# Mutating a minibinder against an Hpt domain-containing protein

The target is an Hpt domain-containing protein from Eubacterium.

Target sequence: MDILEGLGSIGIDLETVLQRFSNNAALLERFVLKFPKDETYDALKQAVADKDYERIEREAHTLKGTAANLGFDLLSERAAEMVEKVRRNDCADLEPVFEALSEEYGKIIAVIEGKG

Starting binder: GEITKEEALKLLEEYKRKVREEKPGYSEEEIVEEALKRLSKEEASKALARQAEIIAEAKPEEKERKAMKLLSVIGPALPTLPPELVKVLAEILQ

Structure prediction before any mutation:
Amino acid sequence: MDILEGLGSIGIDLETVLQRFSNNAALLERFVLKFPKDETYDALKQAVADKDYERIEREAHTLKGTAANLGFDLLSERAAEMVEKVRRNDCADLEPVFEALSEEYGKIIAVIEGKG
Amino acid sequence: GEITKEEALKLLEEYKRKVREEKPGYSEEEIVEEALKRLSKEEASKALARQAEIIAEAKPEEKERKAMKLLSVIGPALPTLPPELVKVLAEILQ
Repeated sequence: MDILEGLGSIGIDLETVLQRFSNNAALLERFVLKFPKDETYDALKQAVADKDYERIEREAHTLKGTAANLGFDLLSERAAEMVEKVRRNDCADLEPVFEALSEEYGKIIAVIEGKG
Repeated sequence: GEITKEEALKLLEEYKRKVREEKPGYSEEEIVEEALKRLSKEEASKALARQAEIIAEAKPEEKERKAMKLLSVIGPALPTLPPELVKVLAEILQ
């Protein structure tokens, strides 16, 4: 399985994220493999459907941090946008941001679970 | 003298308490980020390594979840993970 190479093909900066993990590719790969099992995305999706803004902020903030650590920078940026919109009470545009977040999440999951 | 991992963790927890008092609206992630900024690189490395060692002693089904949570909290604060932390995390995920 060549999961890290697949992530590079969808735009993740492998050199930068490997450096974050002290060039321990095995450790990075183990965290990447656990990412789809993290319930945060599903919790965020449910919170958006329920319009539970406090939960949206909490789950998006967690996803922002996890994504940043694994080099999923666009995903992290979309999650950060959701956090900021909730904090500003600017919730009218949350759904388009979540849709963009979901699209990036799906690309990442496809690489990790199915494409290799 | 050199600070121990246990002393570094106590110092991190002390700074977290102070940040909570100063910034009552901060999230846990914001508290940790600010507290880590108040530590030297050595202190932060040792504190986080000690935290990971404590996670490694947790129940097997809890170790990975706690390790992921730790990373999500410290990610914004640390562009490169301290080598001691990486070593312990690698042992947890073996």

All structures and binding effects described here are computed, not measured.

## Helix 2, the loop after helix 4 and the C-terminus

The first step is Glu30→Asp in the binder's helix 2, where the glutamate has no stable contact with the target. Predicted binding is essentially unchanged, so the starting design remains the baseline. Asp30 packs against and hydrogen-bonds to target His61 and forms a salt bridge with target Arg87, so added contacts need not mean a better design.

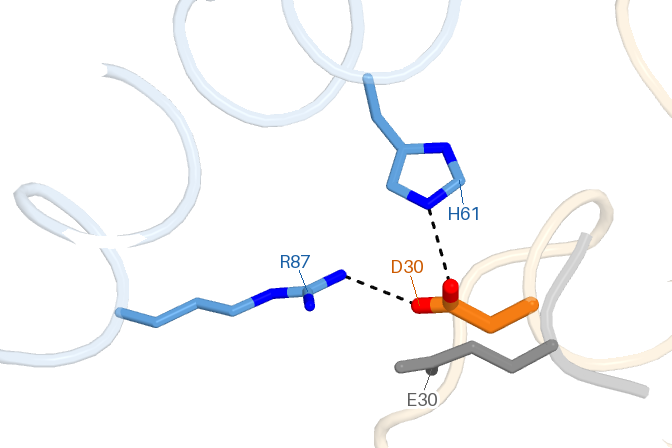
Glu30→Asp beside target His61 and Arg87, with the old side chain in gray, the new one in orange and target residues in blue. The close-ups each come from a single predicted structure, whose polar contacts are dashed; the text follows the consensus of the predictions, so the two can differ.

Thr4→Ser/Ile74→Ala/Gly75→Thr/Leu78→Val alters binder loops. Thr4 and Ile74 make no lasting contact, Gly75 grazes target Arg20 and Asn69, and Leu78 has a backbone hydrogen bond to that arginine. The variant ranks about the same and is set aside. Thr75 packs against both target residues and hydrogen-bonds to Asn69, while Val78 loses the bond to Arg20, so gains and losses may cancel.

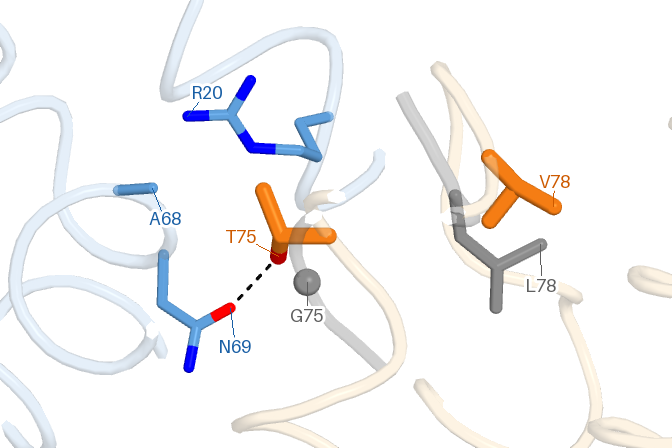
Gly75→Thr/Leu78→Val with target Arg20, Ala68 and Asn69.

Gln94→Glu changes the binder's last residue, which brushes target Arg30. The mutation is predicted to be harmless but brings no gain and is not kept. Glu94 is equally peripheral, probably too loosely placed to exploit the opposite charge.

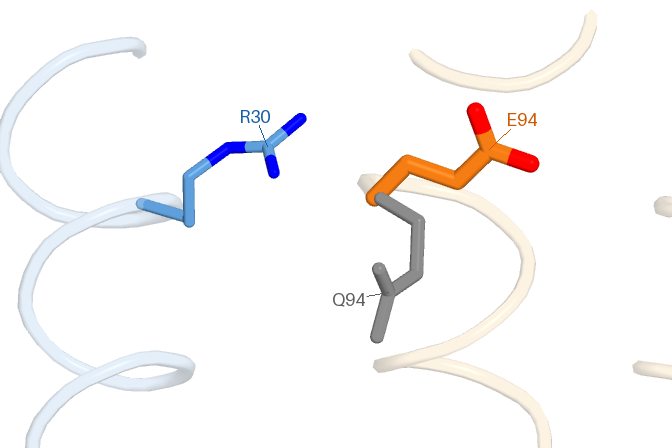
Gln94→Glu with target Arg30.

Glu30→Gln removes the charge from the helix 2 glutamate that lacks a steady partner. The design ranks lower, and the model cannot place it reliably on the target. Since aspartate is tolerated, negative charge may matter more here than length.

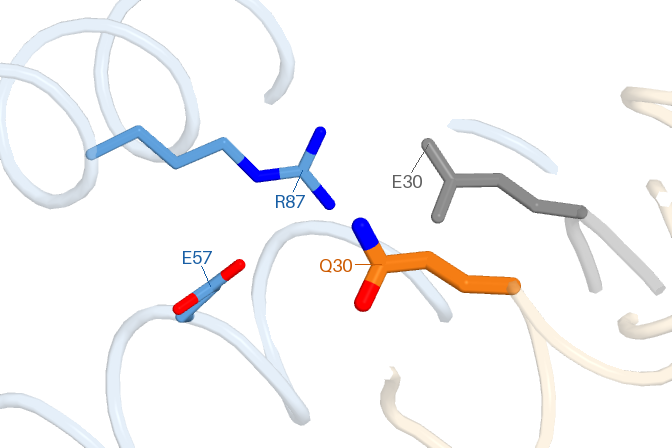
Glu30→Gln with target Glu57 and Arg87.

## The helices around target Phe31

In Glu29→Val/Lys69→Met/Ser72→Glu/Leu93→Phe, only Lys69 starts without a target contact. Glu29 hydrogen-bonds to target His61, Ser72 rests on target Thr66, and Leu93 lies against target Arg20's fellow arginine Arg30 and against target Phe31. By the model, this variant is far less likely to bind. No dependable binding arrangement emerges, and no single mutation can be blamed.

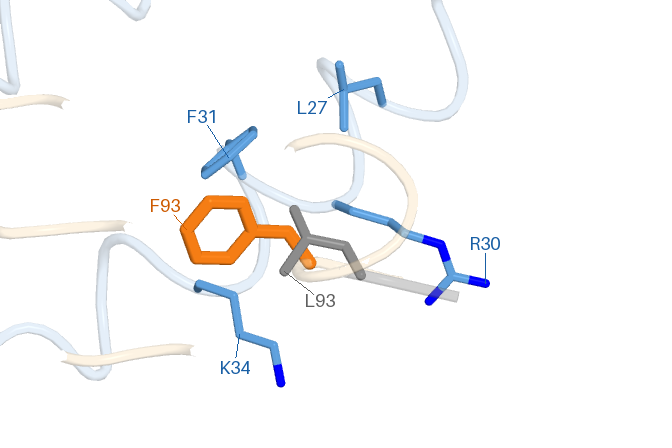
Leu93→Phe, overlaid on the baseline's pose, with target Leu27, Arg30, Phe31 and Lys34.

Leu71→Lys replaces a helix 4 residue that packs against target Phe31 and Asn69, with a backbone hydrogen bond to the latter. Predicted binding is sharply reduced, and the binder's placement becomes uncertain. Burying a charge against an aromatic patch is a likely cause, because lysine must shed water to sit where leucine does.

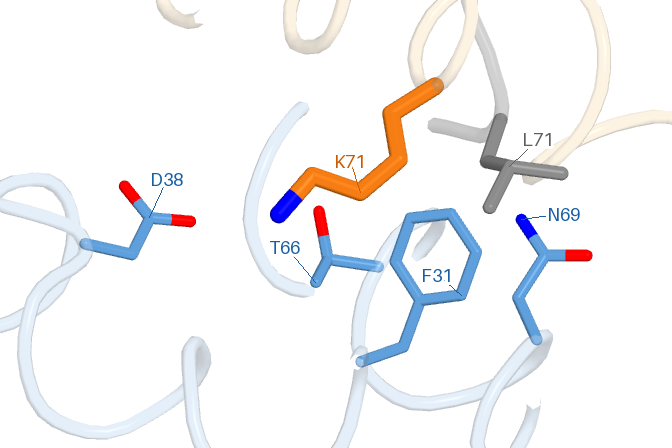
Leu71→Lys, overlaid on the baseline's pose, with target Phe31, Asp38, Thr66 and Asn69.

## Light contacts with target Arg20, Asn69 and His61

Pro79→Gly changes a binder loop residue that only skims target Arg20. The design ranks far higher and becomes the baseline. Gly79 still hardly meets the arginine, but binder Glu29 gains a hydrogen bond to target Thr62 and binder Glu30 settles against target His61, while binder Leu78 loses its backbone bond. Glycine allows backbone angles that proline forbids, which may let the binder seat itself better.

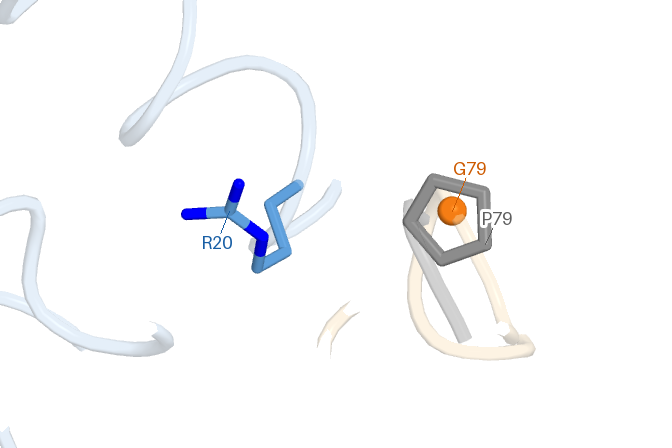
Pro79→Gly with target Arg20.

In the same loop, Ile74→Ser replaces a side chain that now lightly touches target Asn69. The modelled interface deteriorates. Ser74 has no stable target contact, and may support the loop less well than isoleucine.

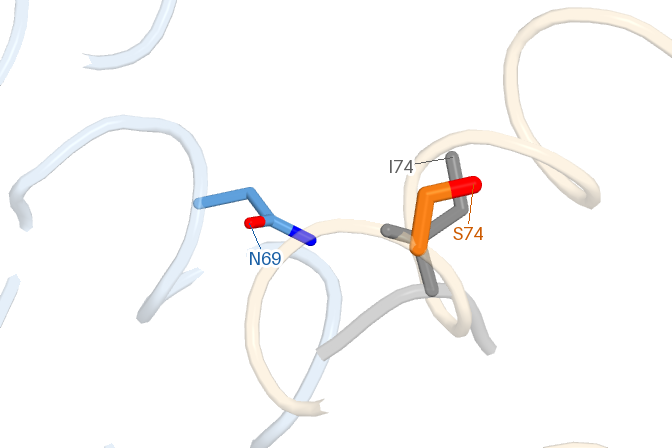
Ile74→Ser with target Asn69.

Glu33→His alters a helix 2 residue in marginal contact with target His61. It is predicted to be very harmful. His33 finds no steady partner, and binder Glu29 loses its bond to target Thr62. An acid, which readily accepts hydrogen bonds, may suit the target histidine better.

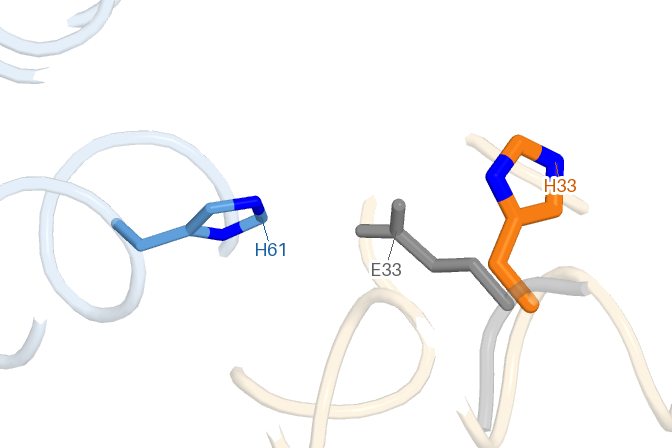
Glu33→His with target His61.

Ile74→Val trims one carbon from the residue grazing target Asn69. This design ranks lower. Val74 keeps that faint contact, but binder Leu81 no longer packs against target Arg20, hinting at an indirect effect through the loop.

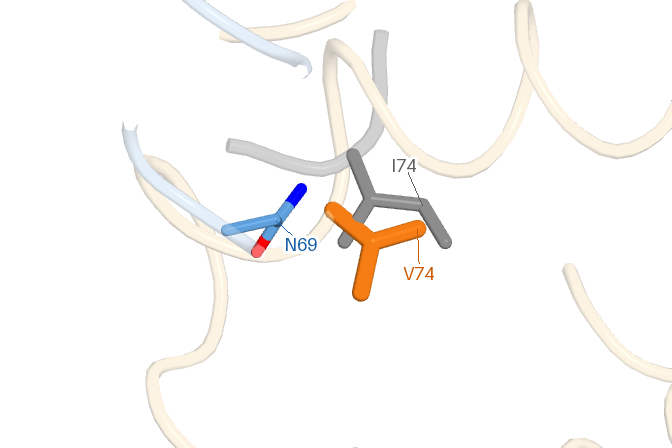
Ile74→Val with target Asn69.

## Helix 5 and the wider binding face

Ala90→Glu replaces a small helix 5 residue that scarcely reaches target Asn24 and Leu27. Predicted binding is improved, and the mutation joins Gly79 in the baseline. Glu90 hydrogen-bonds to Asn24 and packs against Leu27. Its reach and polar tip apparently outweigh contacts lost elsewhere.

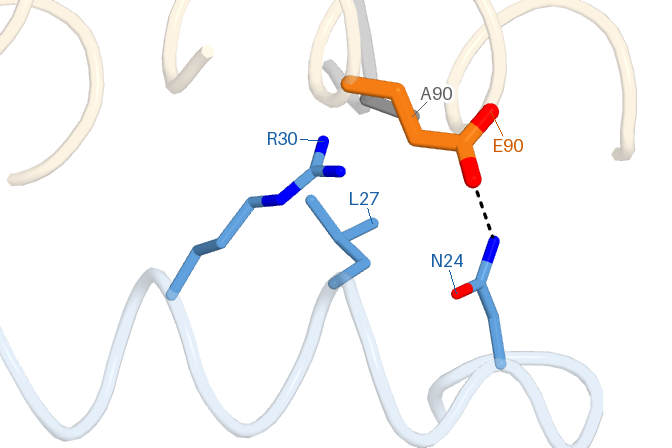
Ala90→Glu with target Asn24, Leu27 and Arg30.

The next step is Glu29→Thr/Glu30→Tyr/Leu71→Thr/Ser72→Asn. In this baseline, Glu29 brushes target His61 and Thr62, and Glu30 lies on that histidine and pairs with target Arg87. Leu71 contacts target Phe31, Asn69 and Leu70, while Ser72 contacts target Thr62 and Thr66. The model finds the variant less likely to bind. The binder shifts, bringing Thr71 against target Phe21 and Phe31 and giving Asn72 a hydrogen bond to target Asn69. Tyr30 cannot keep the salt bridge, one possible cost among several.

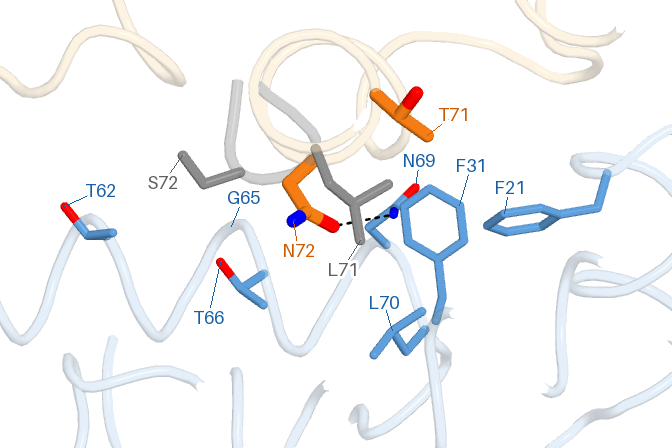
Leu71→Thr/Ser72→Asn with target Phe21, Phe31, Thr62, Gly65, Thr66, Asn69 and Leu70.

Ile74→Val is now tried on the Glu90 baseline, where isoleucine still just reaches target Asn69. Predicted binding is greatly reduced. Valine keeps the same light touch and the binder even regains contacts elsewhere, so the contacts do not explain this result.

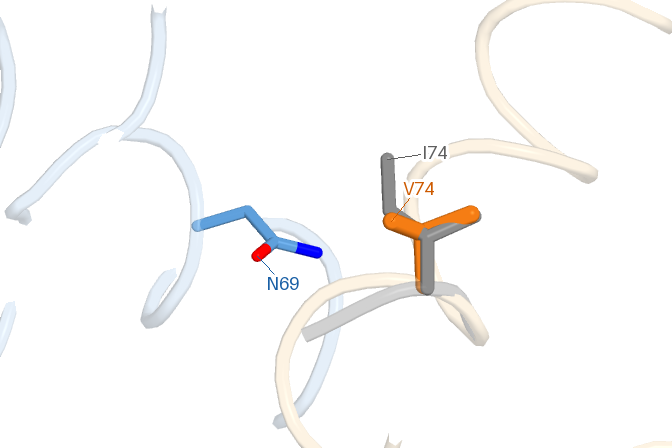
Ile74→Val in the Glu90 design, with target Asn69.

Glu64→Met changes a helix 4 residue that packs against target Lys34 and forms a salt bridge with it. The modelled interface deteriorates markedly. Met64 preserves the packing but has no charge, suggesting that the ion pair is what counts.

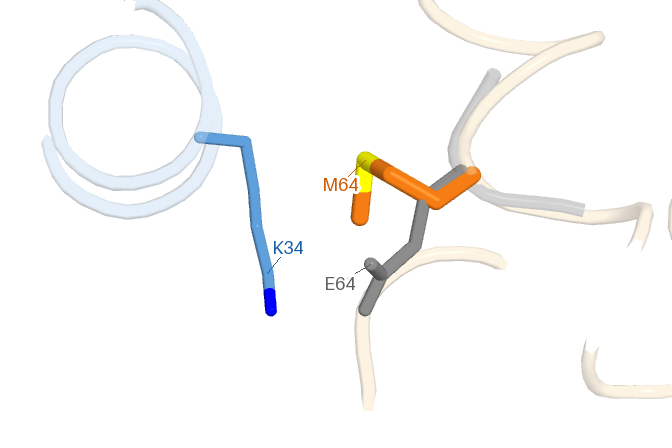
Glu64→Met with target Lys34.

## Around target Phe21 and Phe31

Met68→His/Leu71→Phe/Gly79→Pro/Leu89→Phe introduces aromatic rings and restores the proline beside target Arg20. Met68, Leu71 and Leu89 all lie against target Phe31, with Met68 also reaching target Lys34, Asp38 and Thr66. The design ranks far lower. His68 retains only the Phe31 contact, Phe71 extends to target Phe21, and binder Glu64 loses its salt bridge. Earlier steps make both that loss and the proline plausible causes, though neither is isolated here.

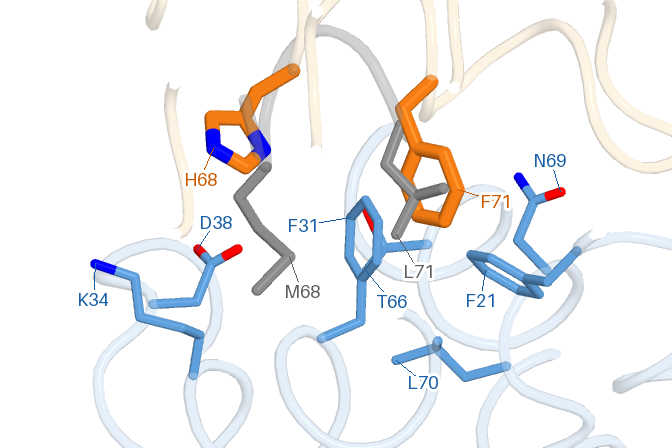
Leu71→Phe/Met68→His with target Phe21, Phe31, Lys34, Asp38, Thr66, Asn69 and Leu70.

Gln51→Met/Ile74→Val/Leu81→Phe/Glu90→Asp spans helix 3, the loop and helix 5. Gln51 has no stable target contact, and Ile74 skims target Asn69. Leu81 packs against target Phe21, with backbone hydrogen bonds to target Arg20 and Ser22, while Glu90 engages target Asn24 and Leu27. The modelled interface improves, and all four mutations enter the baseline. Phe81 keeps leucine's contacts and adds packing against target Arg20 and Asn69. Asp90 retains the Asn24 bond and gains a salt bridge with target Arg30, whereas Met51 and Val74 add no contacts. The ring and the ion pair may offset a valine that is unfavorable alone, but their contributions cannot be separated.

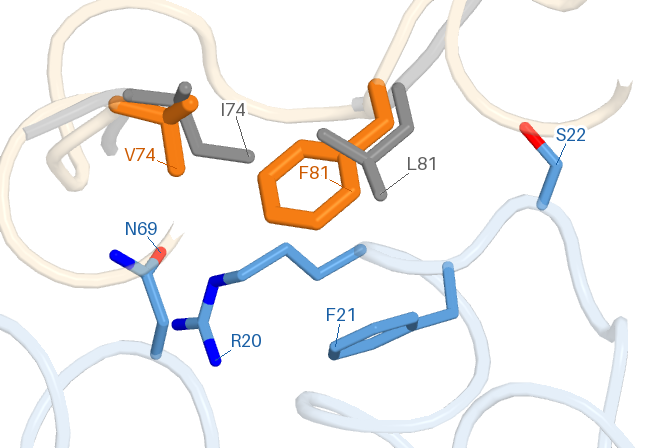
Leu81→Phe/Ile74→Val with target Arg20, Phe21, Ser22 and Asn69.

## The whole interface

The best design carries Gln51→Met/Ile74→Val/Pro79→Gly/Leu81→Phe/Ala90→Asp. It ranks far higher than the start, and its interface is predicted with confidence.

Final binder: GEITKEEALKLLEEYKRKVREEKPGYSEEEIVEEALKRLSKEEASKALARMAEIIAEAKPEEKERKAMKLLSVVGPALGTFPPELVKVLDEILQ

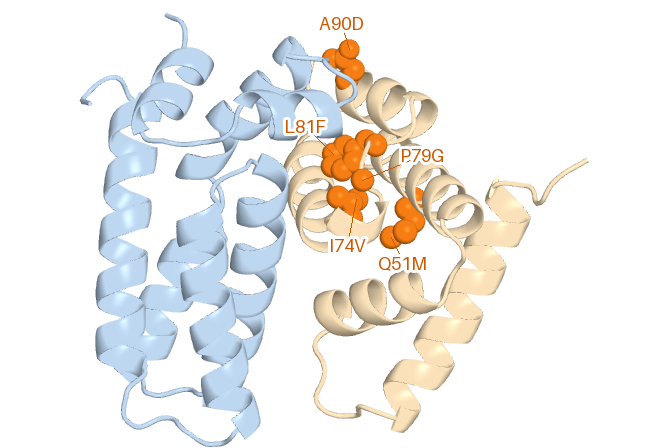
The final complex, with the target in pale blue, the binder in pale orange and side chains that differ from the start as orange spheres.

The predictions favor a binder that covers target Phe31 with nonpolar side chains, here Ala67, Met68, Leu71, Leu89 and Leu93. Around that core they favor acids: at binder position 64 for target Lys34, at 30 and 33 for the region of target His61 and Arg87, and at 90 for target Asn24 and, with aspartate, Arg30. In the binder's loop they prefer glycine to proline at 79 and accommodate a large hydrophobic residue at 81, against target Phe21.

They argue against lysine at binder position 71, removing the charge at 30, 33 or 64, and shrinking Ile74 on its own. Even residues that hardly meet the target, such as 74 and 79, can strongly affect predicted binding.